A tyrosine stands out from one helix of the target, the phage gp6-like head-tail connector protein, flanked by small side chains and close to a loop bearing a proline and a glutamate. The binder set against this site is a nanobody. All structures and outcomes here come from computation, and none has been checked in the laboratory.

Target sequence: MNNIDLTRLVTAEGKQAAAYASLIATHTAAIQMHLDATAQQRQYDGIQTAVSYRDDPNPQFAAEAEALFVWRSAVWTYANAELENVQSGARIQPGIDELIGELPELVWP

Starting nanobody: QVQLQESGGGLVQAGGSLRLSCAASGYTYSNGLMGWYRQAPGKEREFVAAISTTGTEHYADSVKGRFTISRDNAKNTVYLQMNSLKPEDTAVYYCAAWILESGTNRLYWGQGTQVTVSS

This is the structural model for those sequences.
Amino acid sequence: MNNIDLTRLVTAEGKQAAAYASLIATHTAAIQMHLDATAQQRQYDGIQTAVSYRDDPNPQFAAEAEALFVWRSAVWTYANAELENVQSGARIQPGIDELIGELPELVWP
Amino acid sequence: QVQLQESGGGLVQAGGSLRLSCAASGYTYSNGLMGWYRQAPGKEREFVAAISTTGTEHYADSVKGRFTISRDNAKNTVYLQMNSLKPEDTAVYYCAAWILESGTNRLYWGQGTQVTVSS
């Protein structure tokens, strides 16, 4: 005789939370890939490597690192705000390509 | 042509308060966030606070509970109320705006306003 396993009951709130977490993870991964690909345009391994050149004695590396540092912050600030708009119903969930296309433009020094 | 004009900076003793303002002109819609960054000498320009068109507020951990961001959409103006100021808050404060222009999301900056907190 099997007991009913109440831990497998899924509420409507639980299903919505899981779908939302999956949305966050998918879009987060795409944004991270976009940041890395942008840094790779100047032959850095990725965004974390590029920003590590702050205070580098080479002035071009230092200028690029500062621009990327500030830009990365602006990208995540925008993305988090748009995620909150989706949560509140102020925005219909964007596709990945739509969101990436809306991210702030990097201006290379 | 988008312009951001900051005001309200100055010298204040530790524990004091200042209120910064940033008015945007040359653009009749706010398409997203407005906010504040700061840069102390020898440091990177760092995020302070942002507020969405719907009024959702975002703060850096270092200012949570002390700073309050607000906006007046009718005036295209964002405010930063800074309370319980510390010497480490000393920096040039820059207004930032994320503005959609011809399909491109451009990040605009003001000229900056100096905030100096003496001990």
């Amino acid at each position: 005789m099997n007991n009913i396993d109440l831990t497998r009951l899924v509420t409507a709130e639980g299903k919505q939370a899981a779908a939302y977490a999956s949305l966050i993870a998918t879009h987060t991964a795409a944004i991270q890939m976009h940041l890395d690909a942008t840094a790779q345009q100047r032959q850095y391994d990725g965004i974390q490597t590029a920003v590590s050149y702050r205070d580098d004695p080479n002035p071009q590396f230092a200028a690029e690192a500062e621009a990327l540092f500030v830009w990365r912050s602006a990208v995540w600030t925008y993305a988090n705000a748009e995620l909150e708009n989706v949560q509140s119903g102020a925005r219909i969930q964007p596709g990945i390509d739509e969101l990436i296309g809306e991210l702030p433009e990097l201006v290379w020094p | 042509q988008v312009q951001l004009q900051e005001s309200g900076g100055g010298l204040v003793q530790a524990g004091g308060s200042l209120r910064l303002s940033c008015a945007a002109s040359g653009y009749t819609y706010s398409n997203g966030l407005m906010g504040w960054y700061r840069q102390a000498p020898g440091k990177e320009r760092e995020f302070v606070a942002a507020i969405s068109t719907t009024g959702t507020e975002h703060y850096a951990d270092s200012v949570k509970g002390r700073f309050t961001i607000s906006r007046d959409n009718a005036k295209n103006t964002v405010y930063l109320q800074m309370n319980s100021l510390k010497p480490e808050d000393t920096a040039v404060y820059y207004c930032a705006a994320w503005i959609l222009e011809s399909g491109t999301n451009r990040l605009y900056w003001g000229q900056g306003t100096q905030v100096t907190v003496s001990s």

Numbering is sequential along each chain and follows no antibody scheme. Residues belong to the nanobody unless identified as the target's. The nanobody meets the target with its framework and its three binding loops, CDR1, CDR2 and CDR3. Each variant is made from, and compared with, the incumbent, meaning the best design so far. The starting nanobody is the first incumbent.

Problem: What happens in CDR3 with aspartate in place of Trp98 and arginine in place of Thr104?

Solution: Computed binding goes down sharply. In the incumbent, Trp98 lies against the target's Ala74, Thr77, Tyr78 and Pro104 and hydrogen-bonds to that alanine's backbone, while Thr104 rests on target Glu105. The variant cannot be placed reliably. Trading a large ring for a small acid is a plausible cause, but neither substitution is isolated.

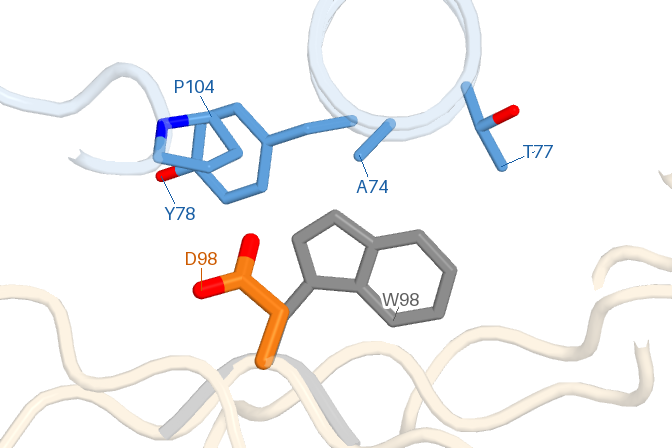
Aspartate in place of Trp98, overlaid on the incumbent's pose, with the old side chain gray, the new one orange and target Ala74, Thr77, Tyr78 and Pro104 blue. Dashes in these pictures mark polar contacts in a single prediction; the discussion ignores those that don't recur across predictions.

Problem: How does the nanobody fare with threonine in place of Leu33 in CDR1 and aspartate in place of Asn105 in CDR3?

Solution: It is a far poorer predicted binder, with no dependable binding geometry. Leu33 normally covers the target's Thr77, Tyr78 and Ala81. Asn105 sits against the target's Leu103 and Pro104 and hydrogen-bonds to the backbone of target Glu102 and Glu105. Lost nonpolar surface and an acid among glutamates could both contribute.

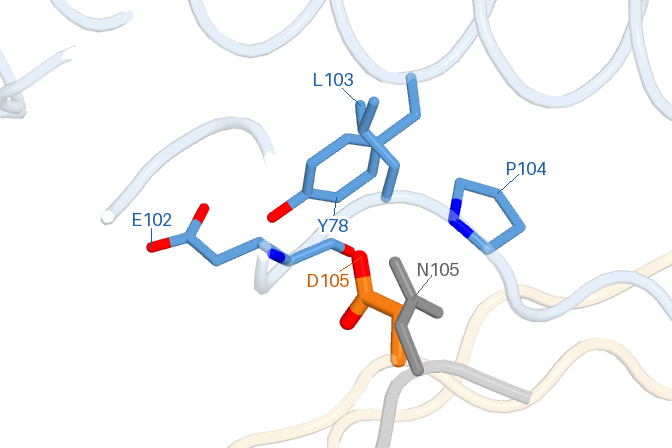
Aspartate in place of Asn105, overlaid on the incumbent's pose beside target Tyr78, Glu102, Leu103 and Pro104.

Problem: What follows from serine in place of Trp98 and aspartate in place of Arg106, both in CDR3?

Solution: The modelled interface deteriorates severely, leaving the nanobody's position uncertain. Serine is too small to span the target's helix and loop as tryptophan does, and the aspartate may repel target Glu105, which Arg106 only grazes.

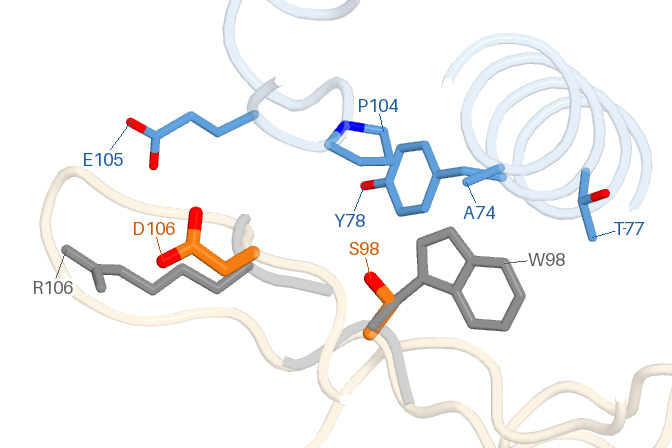
Serine in place of Trp98 and aspartate in place of Arg106, overlaid on the incumbent's pose near target Ala74, Tyr78, Pro104 and Glu105.

Problem: What is the effect of tyrosine in place of His58 in CDR2?

Solution: Computed binding is essentially unchanged, and the incumbent stays. Either ring lies on target Ala81 and hydrogen-bonds to target Glu84, so the two appear to do the same job. Elsewhere, Asn105 gains contact with target Glu102, while Leu33 loses contact with target Tyr78.

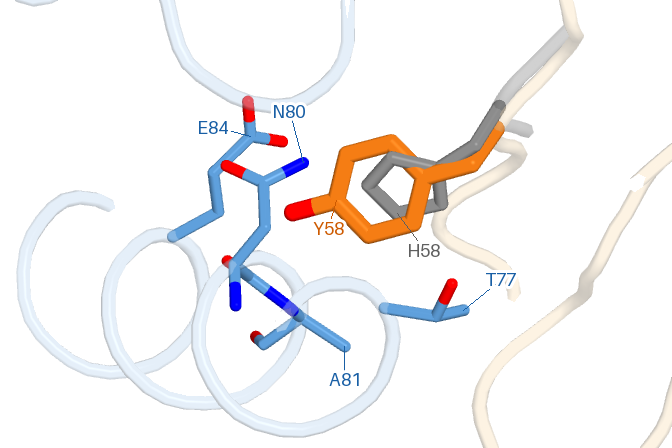
Tyrosine in place of His58, with target Thr77, Asn80, Ala81 and Glu84.

Problem: A variant has serine in place of Leu33, serine in place of Thr56 in CDR2 and aspartate in place of Thr104. How does it compare?

Solution: The combination is computed to be strongly unfavorable, and no trustworthy arrangement emerges. Thr56 only brushes target Glu84. Likelier causes are the loss of leucine from the target helix and a new negative charge beside target Glu105.

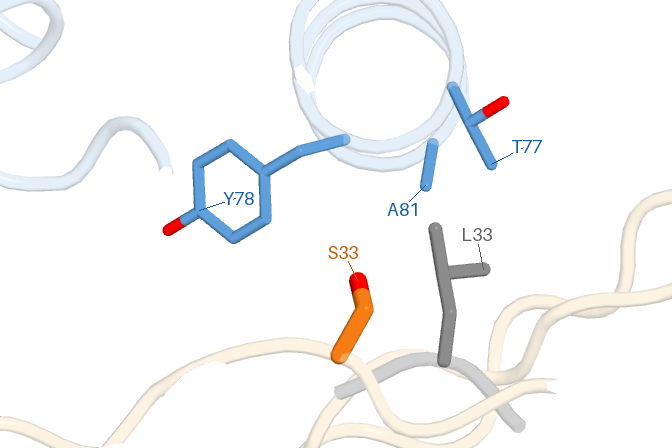
Serine in place of Leu33, with target Thr77, Tyr78 and Ala81.

Problem: What does methionine in place of Trp98 do on its own?

Solution: Computed binding goes far down, and the complex is no longer well defined. Methionine is hydrophobic, but it has neither the broad ring that reaches from target Ala74 to Pro104 nor a side-chain hydrogen-bond donor. Nonpolar character alone appears insufficient.

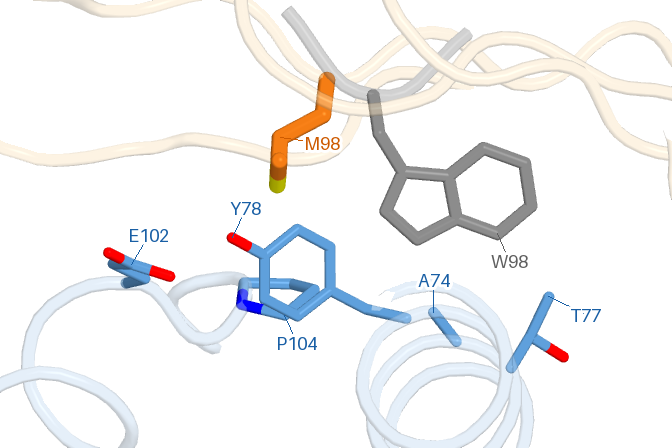
Methionine in place of Trp98, with target Ala74, Thr77, Tyr78, Glu102 and Pro104.

Problem: What results from threonine in place of Asn31 in CDR1 together with aspartate in place of Arg106?

Solution: A much poorer predicted binder results, without a settled orientation. Asn31 has no lasting contact with the target, and Arg106 makes only a glancing one with target Glu105, so lost contacts explain little. Charge repulsion is one possibility.

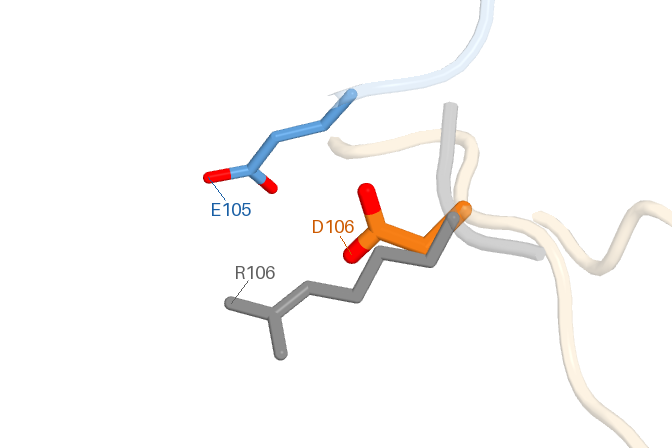
Aspartate in place of Arg106, overlaid on the incumbent's pose near target Glu105.

Problem: How does the design respond to asparagine in place of Leu33 and lysine in place of both Thr104 and Asn105?

Solution: The modelled interface deteriorates greatly, and its geometry becomes unreliable. Lysines might suit the target's nearby glutamates. Any such benefit is presumably outweighed by putting a polar group against the helix, disturbing the fit of Asn105 along the target loop, or both.

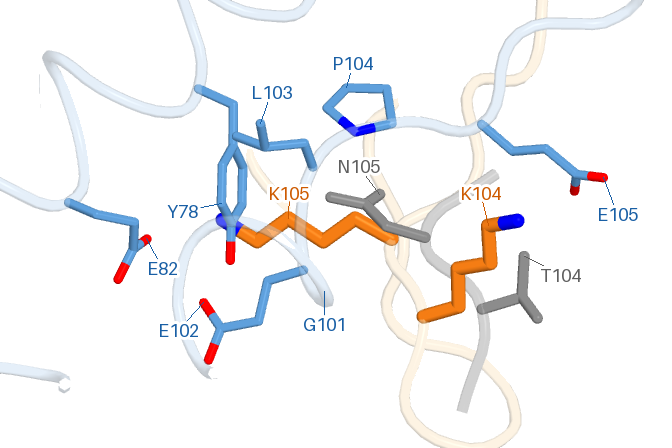
Lysine in place of Thr104 and Asn105, overlaid on the incumbent's pose by target Tyr78, Glu102, Pro104 and Glu105.

Problem: How does tyrosine in place of Trp98 perform?

Solution: This substitution is computed to be highly unfavorable, with no clear placement on the target. Tyrosine is aromatic and can donate a hydrogen bond, but its ring is smaller and its donor lies elsewhere. Together with the methionine result, this suggests that the site depends on tryptophan's particular shape.

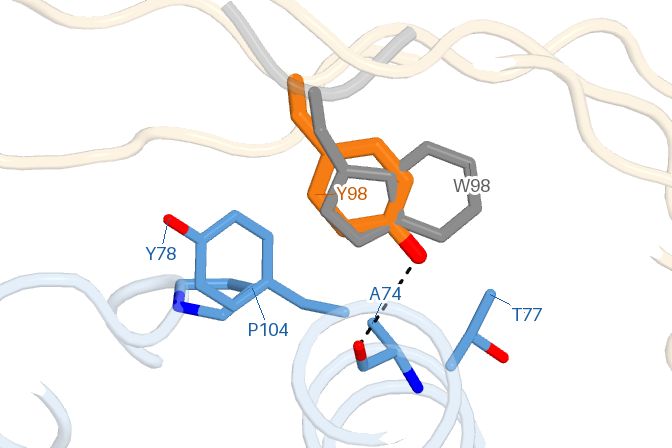
Tyrosine in place of Trp98, with target Ala74, Thr77, Tyr78 and Pro104.

Problem: What comes of isoleucine in place of Thr104 and glycine in place of Arg106?

Solution: Computed binding goes down steeply, and the docking is uncertain. Both original residues lie near target Glu105. Isoleucine offers that acid no polar partner, while glycine removes a positive charge and may loosen CDR3. Their shares cannot be separated.

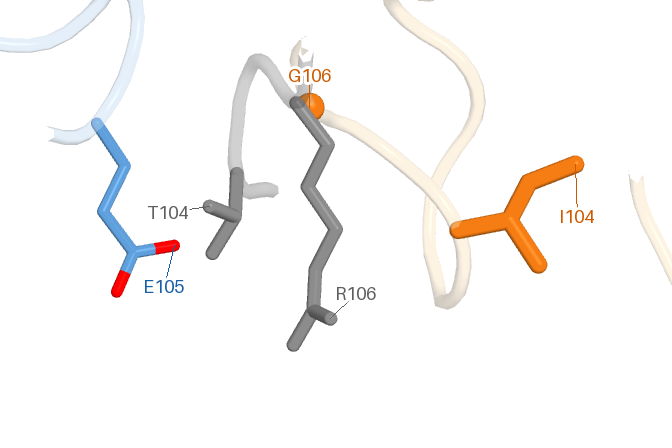
Isoleucine in place of Thr104 and glycine in place of Arg106, overlaid on the incumbent's pose beside target Glu105.

Problem: Where does a variant stand with tryptophan in place of Thr53 in CDR2 and proline in place of Leu107 in CDR3?

Solution: It is a far poorer predicted binder and lacks a convincing fit. Leu107 leans on target Ala74, whereas Thr53 has no persistent partner on the target. Proline could remove that contact and distort the backbone, though the bulky tryptophan might also upset CDR2.

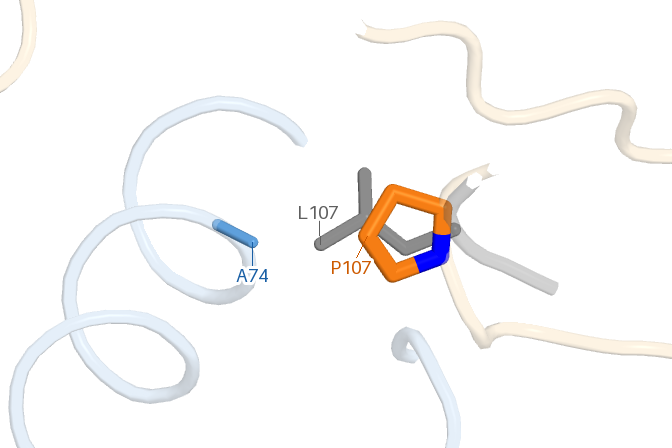
Proline in place of Leu107, overlaid on the incumbent's pose next to target Ala74.

Problem: What is the outcome of threonine in place of Leu33, histidine in place of Trp98 and aspartate in place of Asn105?

Solution: The modelled interface deteriorates drastically, and the new contacts cannot be assigned. The original residues jointly cover the target from Ala74 to Ala81 and from Glu102 to Glu105. Smaller side chains and an added acid probably weaken that coverage.

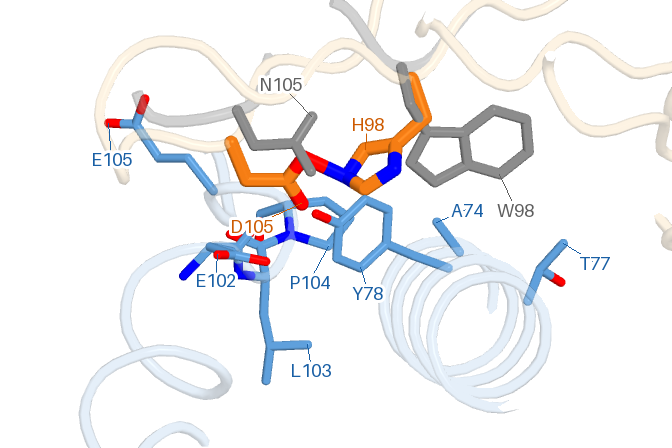
Histidine in place of Trp98 and aspartate in place of Asn105, overlaid on the incumbent's pose with target Ala74, Tyr78, Glu102 and Pro104.

Problem: What happens with tyrosine in place of Leu33 and, in CDR2, threonine in place of Ala50 and tyrosine in place of Thr54?

Solution: The set is computed to be very unfavorable, yielding no secure binding mode. Leu33 fits against the target helix, Ala50 skims target Thr77, and Thr54 just reaches target Asn85 and Ala90. Every replacement is larger, so crowding is a reasonable guess.

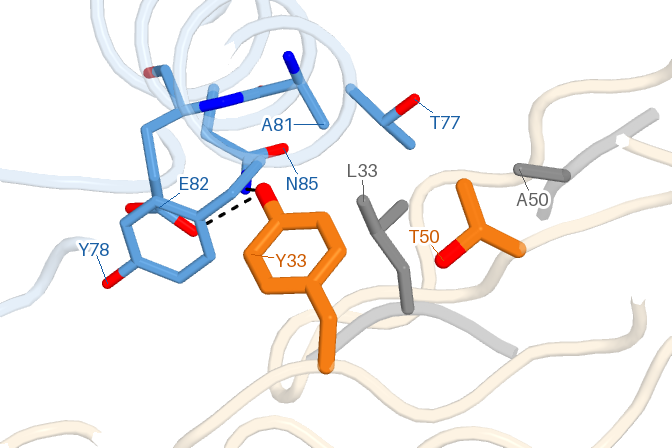
Tyrosine in place of Leu33 and threonine in place of Ala50, with target Thr77, Tyr78, Ala81, Glu82 and Asn85.

Problem: How does tyrosine in place of His58 fare alongside arginine in place of Thr104?

Solution: The modelled interface improves, and this variant becomes the incumbent. Arg104 keeps the contact with target Glu105 and adds a salt bridge to it. Tyr58 stays on target Ala81 but lacks the hydrogen bond to target Glu84, and Asn105 again gains contact with target Glu102. Since the tyrosine alone makes little difference, the arginine probably supplies the gain. That also points to the loss of Trp98 as the first variant's trouble.

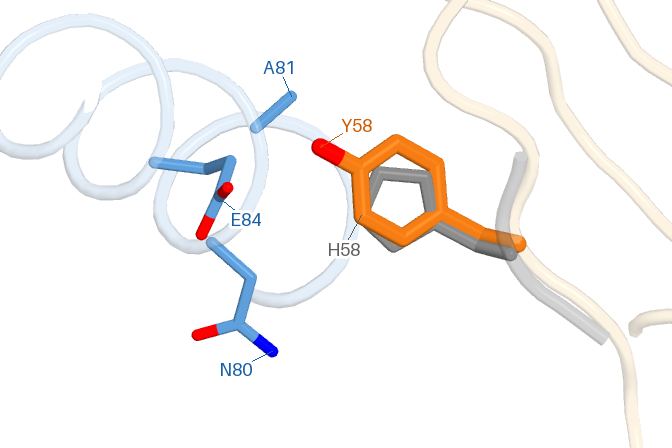
Tyrosine in place of His58, with target Asn80, Ala81 and Glu84.

Problem: On this incumbent, what do serine in place of Leu33 and asparagine in place of Tyr58 do?

Solution: Computed binding goes down heavily, with the nanobody's placement in doubt. Both original side chains lie against target Ala81, and leucine also covers target Thr77 and Tyr78. Small polar replacements would probably leave this stretch of helix poorly covered.

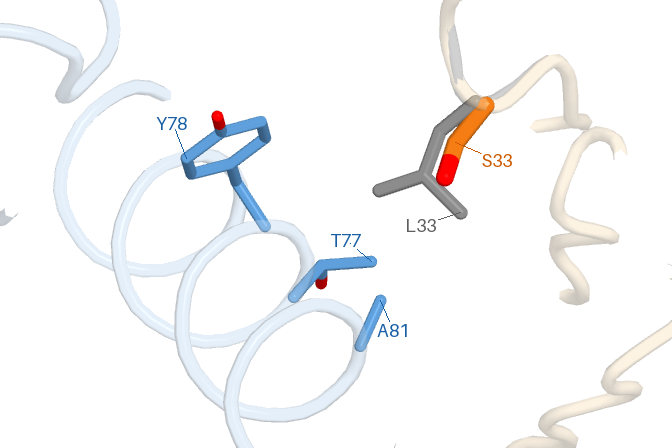
Serine in place of Leu33, overlaid on the incumbent's pose against target Thr77, Tyr78 and Ala81.

Problem: What is the effect of aspartate in place of Arg106 by itself?

Solution: The variant is a much poorer predicted binder, and no reliable complex is obtained. Arg106 scarcely meets target Glu105, so lost packing is an unlikely explanation. An acid here may repel that glutamate or alter the shape of CDR3. This substitution could account for both earlier outcomes involving it.

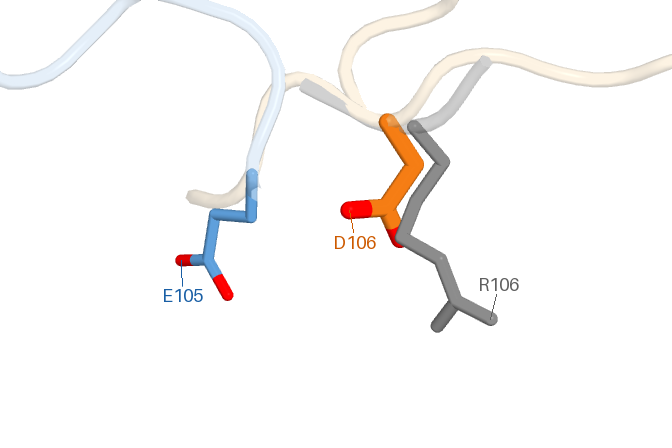
Aspartate in place of Arg106, with target Glu105.

Problem: What follows from aspartate in place of Gly55 in CDR2?

Solution: Computed binding goes up, and Asp55 joins the incumbent. Neither glycine nor aspartate keeps a steady hold on the target, but neighboring Thr54 gains a hydrogen bond to target Asn85. The effect seems indirect, perhaps because replacing a flexible glycine steadies the loop.

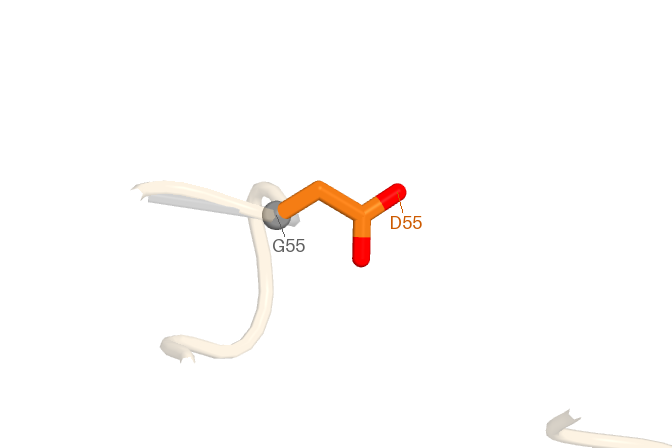
Aspartate in place of Gly55, with no target residue near enough to be drawn.

Problem: How does alanine in place of Thr54 compare?

Solution: Computed binding stays about level, so the incumbent keeps threonine. Alanine gives up the hydrogen bond to target Asn85 and retains only a faint contact. That bond therefore seems to be worth little, and it is unlikely to explain the benefit of Asp55 by itself.

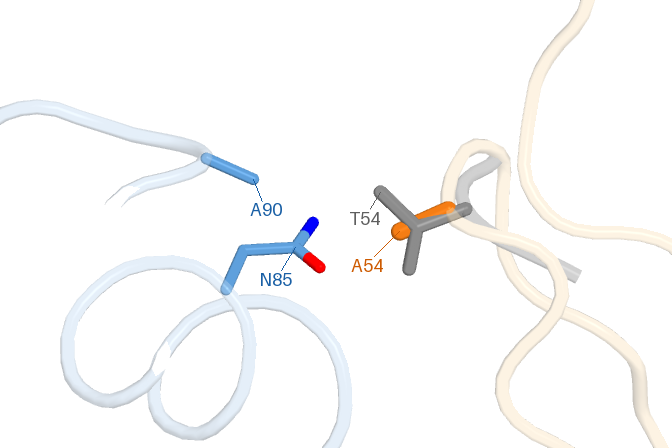
Alanine in place of Thr54, with target Asn85 and Ala90.

Problem: What happens in CDR3 with valine in place of Ile99, isoleucine in place of Leu100 and histidine in place of Arg106?

Solution: The combination is computed to be favorable, and all three substitutions are carried forward. Position 99 has no regular target contact before or after, Ile100 newly brushes target Tyr78, and His106 grazes target Glu105 as arginine does. These contacts do not explain the gain, and no single substitution can be credited. Arginine is evidently dispensable at position 106 in this setting.

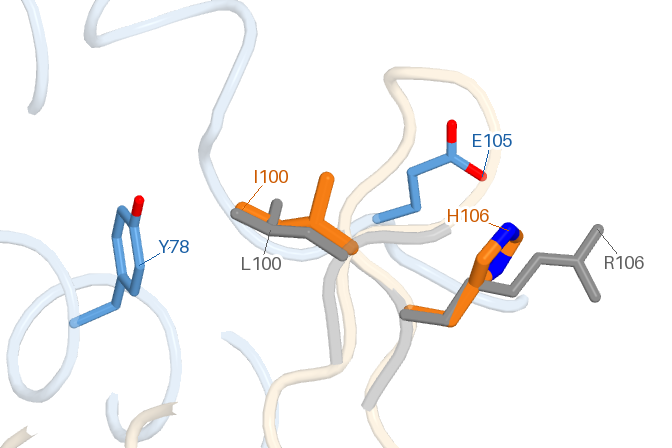
Histidine in place of Arg106 and isoleucine in place of Leu100, with target Tyr78 and Glu105.

This last variant is the best overall and a far better predicted binder than the starting nanobody. It carries Asp55, Tyr58, Val99, Ile100, Arg104 and His106.

Final nanobody: QVQLQESGGGLVQAGGSLRLSCAASGYTYSNGLMGWYRQAPGKEREFVAAISTTDTEYYADSVKGRFTISRDNAKNTVYLQMNSLKPEDTAVYYCAAWVIESGRNHLYWGQGTQVTVSS

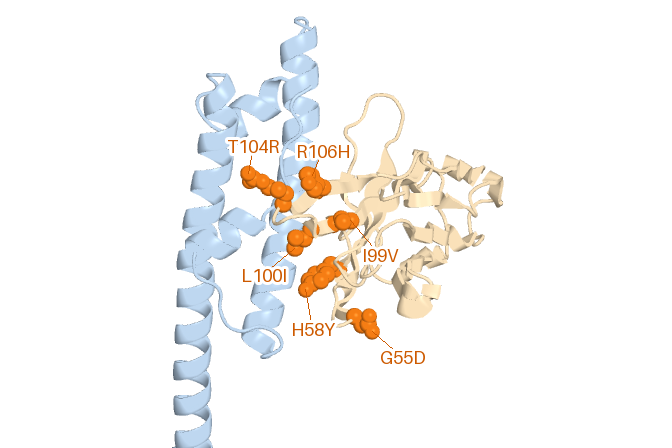
The whole final complex, with the target pale blue, the nanobody pale orange and the side chains that differ from the start as orange spheres.

For this target, the predictions favor a binder that covers the helix around target Tyr78 with closely fitting nonpolar side chains and meets the adjacent acidic loop with polar ones. The clearest preference is tryptophan at position 98, which spans helix and loop and hydrogen-bonds to the target backbone. Leucine at 33 and asparagine at 105 also appear to carry the interface, as may leucine at 107, although each is changed only in combination. Arginine is favored at 104, where it pairs with target Glu105. Position 58 accepts histidine or tyrosine, position 54 accepts threonine or alanine, and aspartate at 55 helps without steady contact.

The framework completes the modelled interface, though no variant tests it. Tyr37 hydrogen-bonds to target Ser73 and the backbone of target Ala74, Phe47 lies on target Thr77, and Arg45 and Trp109 rest on target Val70. Target Arg54 forms a salt bridge with Glu44 and a hydrogen bond with the backbone of Gly42.

The predictions argue most directly against replacing Trp98, even with methionine or tyrosine, and against aspartate at 106. With less certainty, they also disfavor small polar residues or tyrosine at 33, charged residues at 105, glycine at 106 and proline at 107.